Mutating a helical minibinder against a LAGLIDADG homing endonuclease

The starting design was a 77-residue minibinder that rested its first and third helices against its target, a homing endonuclease LAGLIDADG domain-containing protein from Bacteria candidate phyla. Every structure and effect on binding described here came from computation, not experiment.

Target sequence: MLTKDYIVGLVDGEGSFTAYVRNPDQINRTTRRVKIEPRFYVKLIEKDKVILDALKEYFKCGNVYFQKDNRENHQHCYRFEVANRTDLAEIIIPFFKENRLRFPSKRYDFQIFCEIMRRIRKGEHLIPSGLRDLYKLKQKMH

Starting binder sequence: MTKEEKKYMFKAARLIVKLEDLLQKAEKLTLKQLEKVLKEIDIYQEFINELVKSPELKEEIKDLKEDFKEKYEEKKQ

Predicted structure:
């Protein structure tokens, strides 16, 4: 079983707090109905998959996916991912609020991620101006 | 926008967020539960159409209804 400090160190180095946000000004929007998709993930090379399985066991949420990399000279990877909004709000965010990330860039992204989640829970993504503000906010993430 | 209109808009937005969250776990819902959700969506759609002056929220509830219908038909097979 992974420890809390080990997970913080791993996520500082290899974790990502991110979101897809639909560009509200994009002319061709017919191919993607979803407005916003917050995600937390850790991507590792194939031989290190056992660590991702341990993350899934620790958090008791999320999935481990194979991630094919079609670029030359890149290894295939696996990704532990949490995209369920309830799991992000009730499991992932509270864990990293109690077990602080140490890399300044990762803390910044986590703070933006938390704010995105806060606005989603209020329904701001459902209003054109709110979605536009969320799009701008997402652009600040690394 | 009046205080009353703003109240209805916020209520509609929160109902839609609850449906969005429920859709993320629709695979775990039974056919009977999906039928109940579709009936609730019809009620929400009527409320939004009558009391909420937002073309955007009307479109959102319509899209969610279609998404839940797709899940229902998938599980029915």

On binder helix 1, M9 and I16 lay against target I127 and L126, respectively. Binder E20 formed a salt bridge with target R85 and a hydrogen bond to target H125, while binder Q24 hydrogen-bonded to the backbone of a target loop at A83 and R85. On helix 3, L57 and E60 met target L126, and E56 touched target P128. Binder E60 also paired with target K35, and binder D63 and D67 reached target R33.

Carrying F10Y, the complex was predicted to be more stable than with the starting design. The phenylalanine on helix 1 had no steady target contact, whereas tyrosine settled against target I127. Binder A13 also gained contact with target G123, although binder E60 lost its packing against target K35. The added hydroxyl may have favored a ring position that covered more of the isoleucine. This design became the running best.

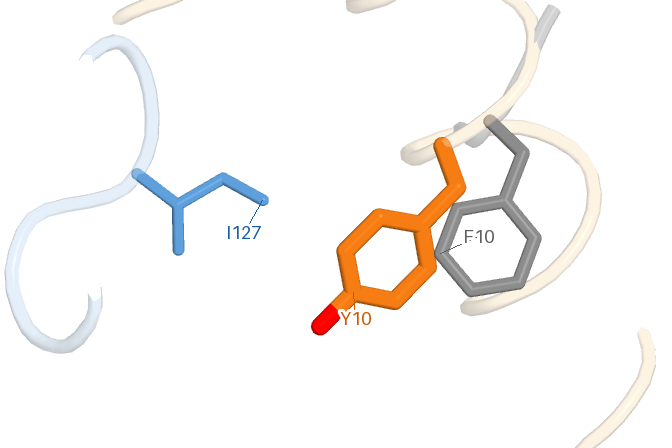
F10Y beside target I127, with the old side chain in gray, the new one in orange and target residues in blue. Dashes in these pictures mark polar contacts in a single prediction; the text goes by what most predictions agree on, which may be fewer bonds.

For R14K, modelled binding was about as tight as in the running best. Arginine and lysine at this helix 1 position both only grazed target K122, so exchanging one positive side chain for another probably mattered little. Binder A13 lost its contact with target G123, and the mutation was not kept.

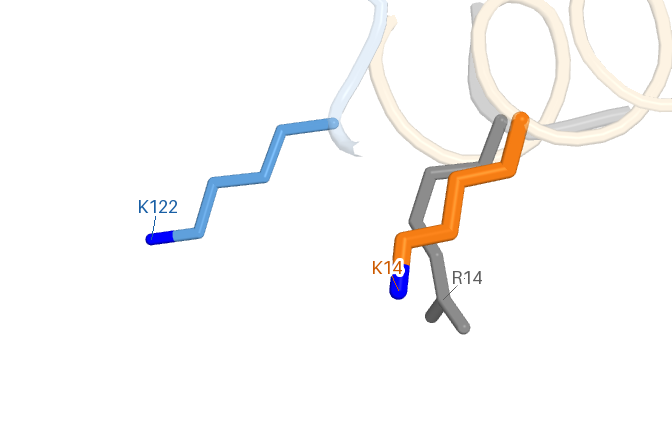
R14K shown with target K122.

With E60Q in place, the binder was expected to bind worse. Glutamine on helix 3 still lay against target L126, but the salt bridge to target K35 was gone. Since the amide is close to glutamate in size and shape, the missing negative charge was a plausible cause. E60 stayed.

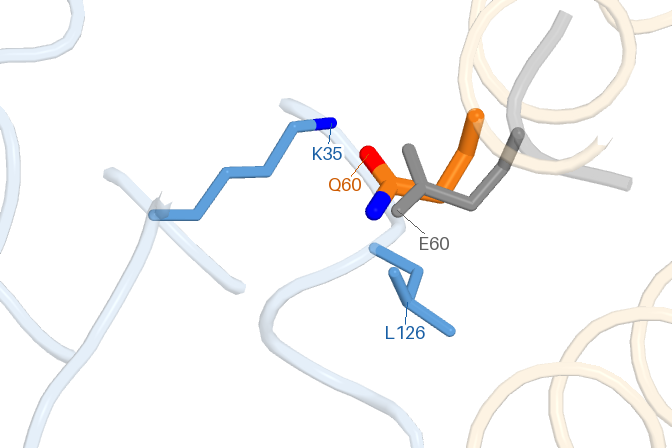
E60Q shown with target K35 and L126.

Carrying E20D, the modelled complex appeared far less stable than the running best. Aspartate kept the salt bridge to target R85 but lost both the hydrogen bond and the packing with target H125. Binder Q24 also lost its bond to the backbone of target A83. One methylene shorter than glutamate, aspartate apparently could not reach both partners from helix 1, and it was discarded.

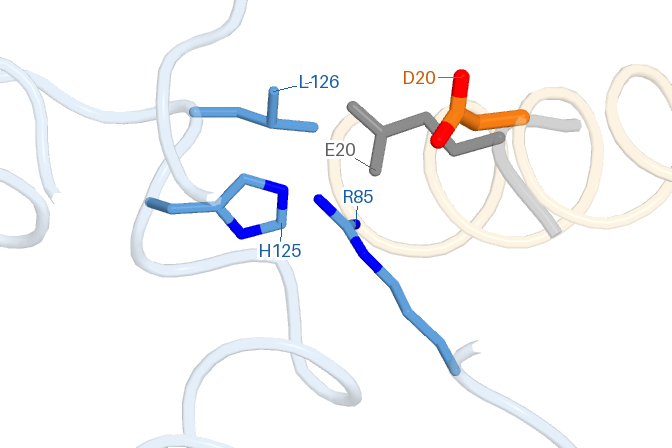
E20D shown with target R85, H125 and L126.

For Q24H, the prediction was much looser binding. Glutamine had bonded to the target backbone at A83 and R85 and rested against N84 and R85, while histidine merely brushed N84. Binder A13 gained contact with target L126, but binder E20 lost packing with target H125. A rigid ring probably could not place its polar groups where the flexible amide had, and Q24 remained.

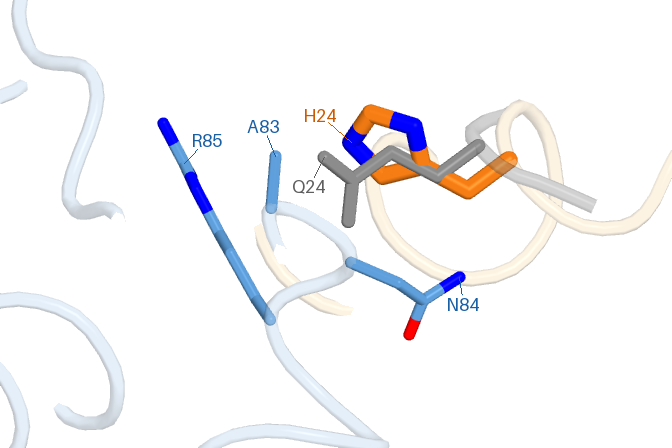
Q24H shown with target A83, N84 and R85.

With L57M in place, computed binding was worse. Both residues reached from helix 3 to target L126, so the contacts did not explain the difference. Branched leucine may have fitted more snugly than methionine, which has more flexibility to give up on binding. Leucine was retained.

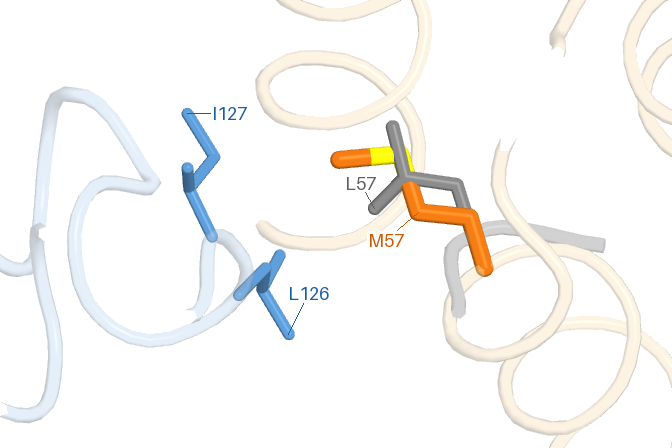
L57M shown with target L126 and I127.

Carrying L51K, the complex was predicted to be more stable than the running best. This position lay on helix 2, where neither residue touched the target steadily, so no direct contact accounted for the gain. Lysine may simply have suited a site near solvent better than leucine. L51K joined F10Y in the running best.

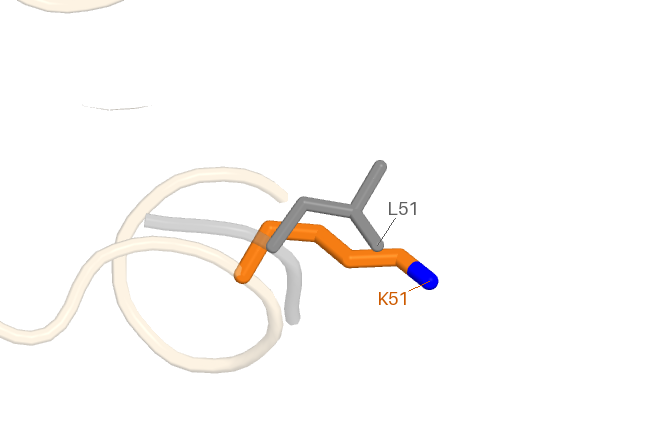
L51K, with no target residue close enough to be drawn.

When E20D was tried on this updated binder, predicted binding was much looser. Aspartate lost the contacts with target H125 and this time scarcely reached target R85, while binder Q24 again lost its bond to target A83. A new salt bridge between binder D21 and target R121 evidently did not compensate for the shorter side chain. E20 stayed.

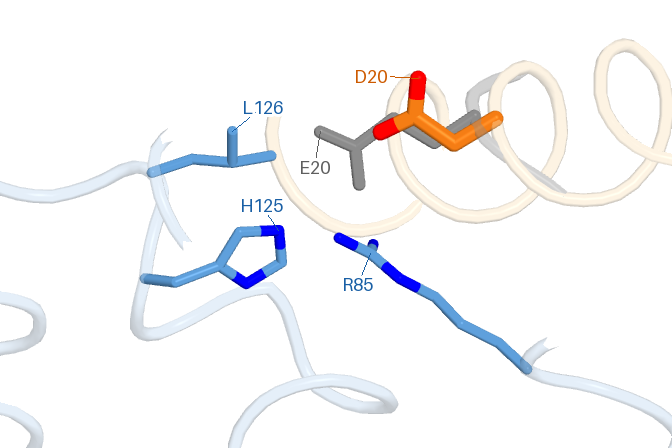
E20D in the binder carrying L51K, shown with target R85, H125 and L126.

With A13W in place, the binder was expected to bind far worse. Alanine on helix 1 had sat against target G123, and the tryptophan design could not be placed on the target with confidence. Alanine facing glycine lets two backbones approach closely, so a bulky indole probably had no room. The mutation was dropped.

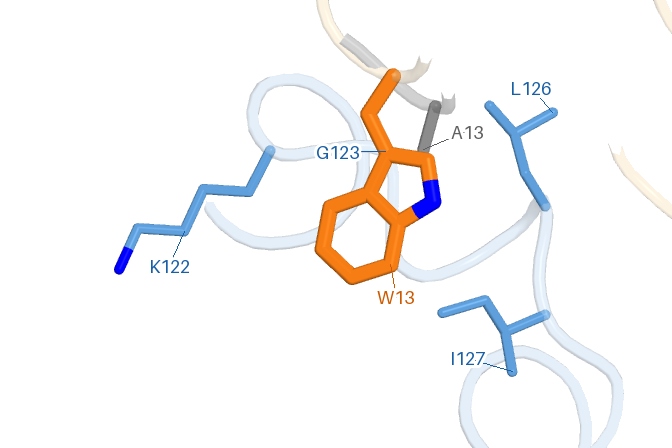
A13W shown with target K122, G123, L126 and I127.

Carrying L57M, now alongside L51K, the modelled complex appeared far less stable than the running best. Methionine again kept leucine's contact with target L126, leaving the larger penalty unexplained. The repeated loss suggested that shape mattered here as well as hydrophobicity, and leucine remained.

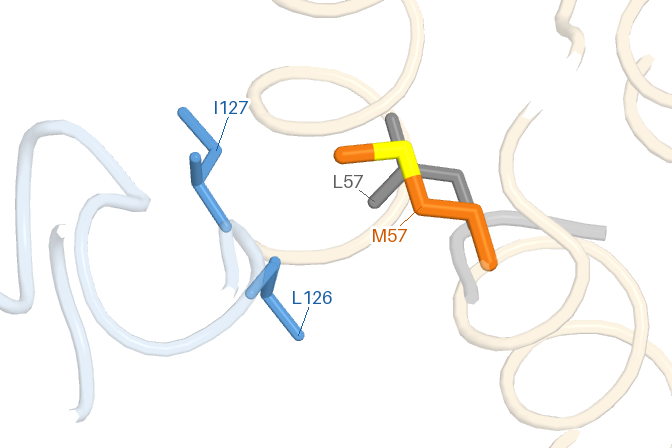
L57M in the binder carrying L51K, shown with target L126 and I127.

For L57E, the computation pointed to much looser binding. Leucine had met target L126, but no reliable arrangement of the complex emerged with glutamate. Pressing a carboxylate against a hydrophobic side chain would strip away water without supplying a polar partner, a likely reason for the loss. L57E was set aside.

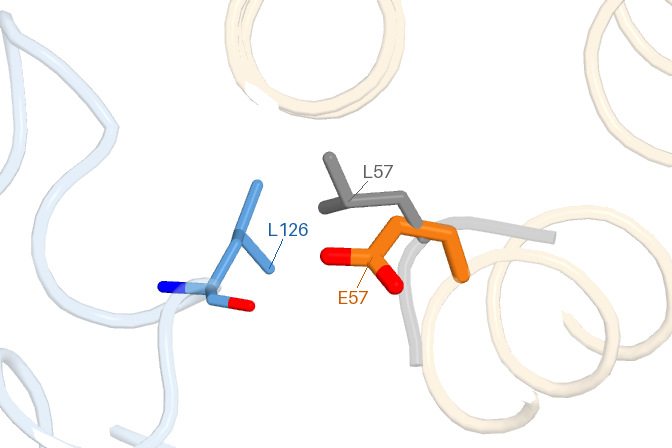
L57E shown with target L126.

With E20P in place, predicted binding was far worse. The binder's position became too uncertain to assign contacts. Proline cannot reproduce glutamate's salt bridge to target R85 or its hydrogen bond to target H125, and, lacking a backbone amide hydrogen, it may also have distorted helix 1. It was not kept.

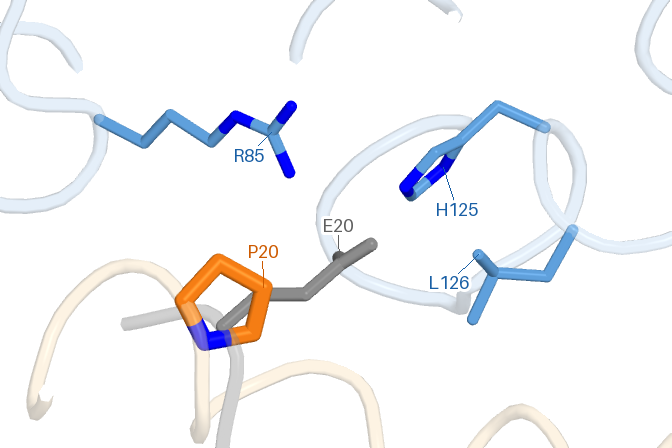
E20P shown with target R85, H125 and L126.

Carrying D63E, the complex appeared about as stable in the model as the running best. Aspartate on helix 3 had only skimmed target R33, and the longer glutamate lay against target R32 instead. Either way an acid sat near an arginine, which may have made the trade an even one. D63 was retained.

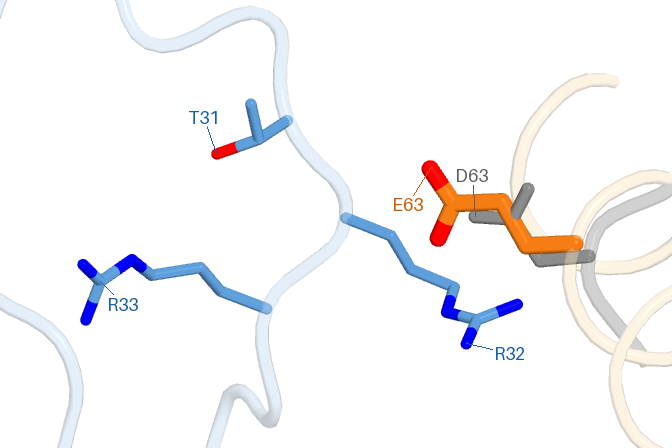
D63E shown with target T31, R32 and R33.

For K25D, the prediction was tighter binding. Lysine on helix 1 had made no lasting target contact, whereas aspartate hydrogen-bonded to target N84, and binder D21 gained a salt bridge with target R85. A short carboxylate readily accepts a hydrogen bond from asparagine, and reversing the charge probably made this stretch of helix more welcoming to the arginine. K25D was carried forward with F10Y and L51K.

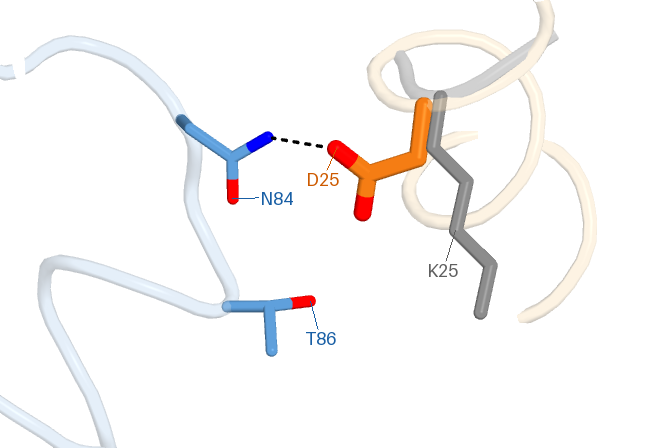
K25D shown with target N84 and T86.

With E60M in place, the binder was expected to bind worse. In this running best, glutamate showed only its packing against target L126, which methionine preserved. Binder E56 gained a salt bridge to target K35, but binder E20 lost its bond to target H125, and binder Q24 lost its bond to target A83 and its packing with target R85. Removing the acid on helix 3 may have shifted how helix 1 sat. E60 stayed.

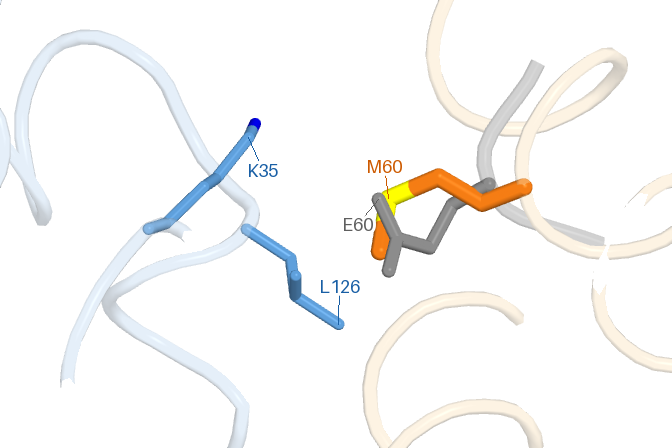
E60M shown with target K35 and L126.

Carrying Q24R, the complex was predicted to be far less stable. Arginine still touched target R85, but it gave up glutamine's backbone hydrogen bonds and brought positive charges close together. Binder D21 also lost its salt bridge to that target arginine. Repulsion probably added to the cost of losing the amide, and the mutation was discarded.

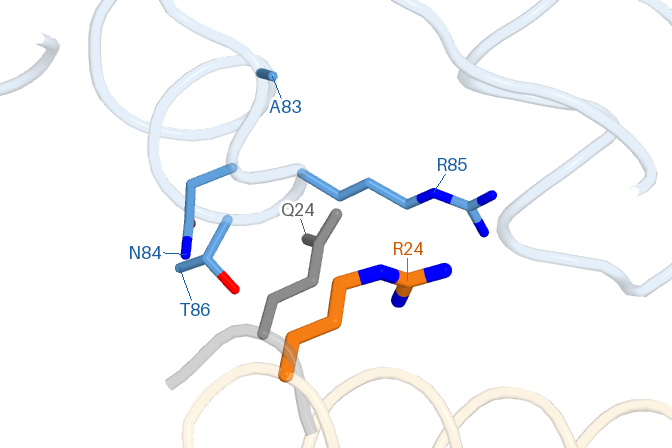
Q24R shown with target A83, N84, R85 and T86.

For V17Q, computed binding was about the same as in the running best. Valine on helix 1 had touched target R121, and glutamine extended to target G123 and H125 as well. Binder A13 and E20 gained contacts with target I127 and L126, respectively, but binder Q24 lost its bond to target A83. The broader packing may have been offset by that loss, and V17 remained.

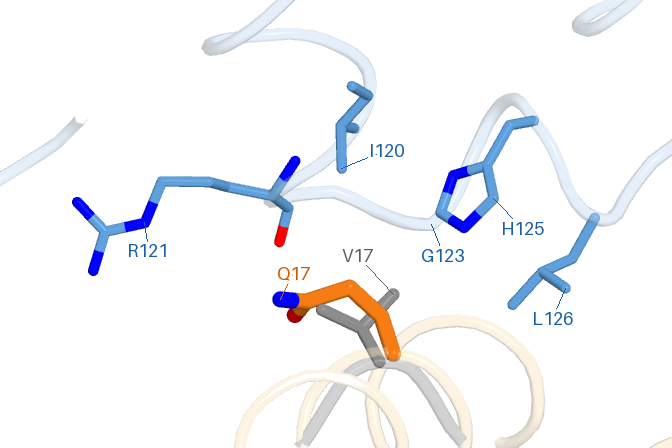
V17Q shown with target I120, R121, G123, H125 and L126.

With E20K in place, modelled binding was worse. Glutamate's salt bridge to target R85 and bond to target H125 gave way to a backbone hydrogen bond with R85. Binder D63 gained contact with target R32, while binder E56 left target P128. Losing glutamate's paired interactions was the likely cost, though the contacts did not explain why reversing the charge hurt less than shortening the side chain. E20K was not kept.

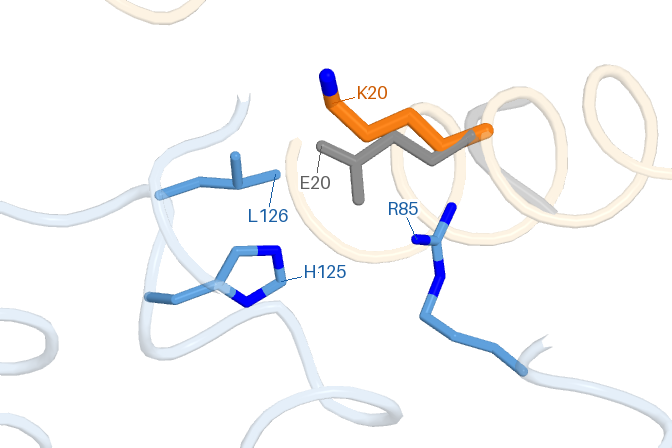
E20K shown with target R85, H125 and L126.

The best design overall carried F10Y/K25D/L51K. It was predicted to bind far better than the starting design, and its interface was modelled with confidence.

Final binder sequence: MTKEEKKYMYKAARLIVKLEDLLQDAEKLTLKQLEKVLKEIDIYQEFINEKVKSPELKEEIKDLKEDFKEKYEEKKQ

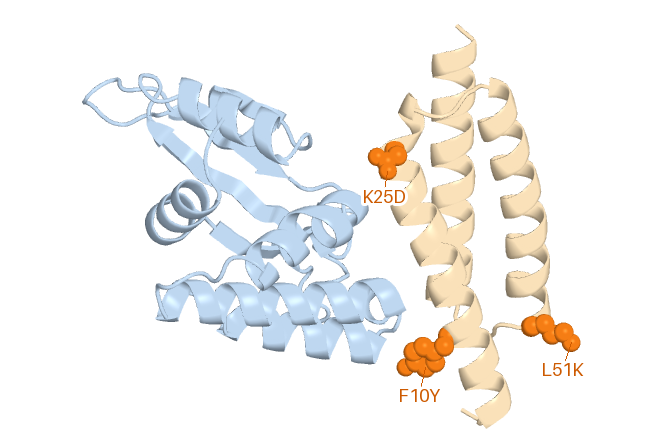
The whole final complex, with the target in pale blue, the binder in pale orange and the side chains of F10Y/K25D/L51K as orange spheres.

Against this target, the predictions favored precise polar contacts from binder helix 1: glutamate at position 20 to span target R85 and H125, and glutamine at 24 to bond to the target loop's backbone. Aspartates at binder positions 21 and 25 supported these by engaging target R85 and N84. The target's hydrophobic L126 and I127 were best covered by binder M9, Y10, I16 and L57, with small A13 facing target G123. Glutamate was preferred at binder position 60, as was lysine at 51, away from the interface.

The predictions argued against replacing binder E20 or Q24, even with similar residues, and against adding bulk at 13, putting methionine or an acid at 57, or removing the charge at 60. Binder positions 14, 17 and 63 tolerated the mutations tried, with no predicted gain.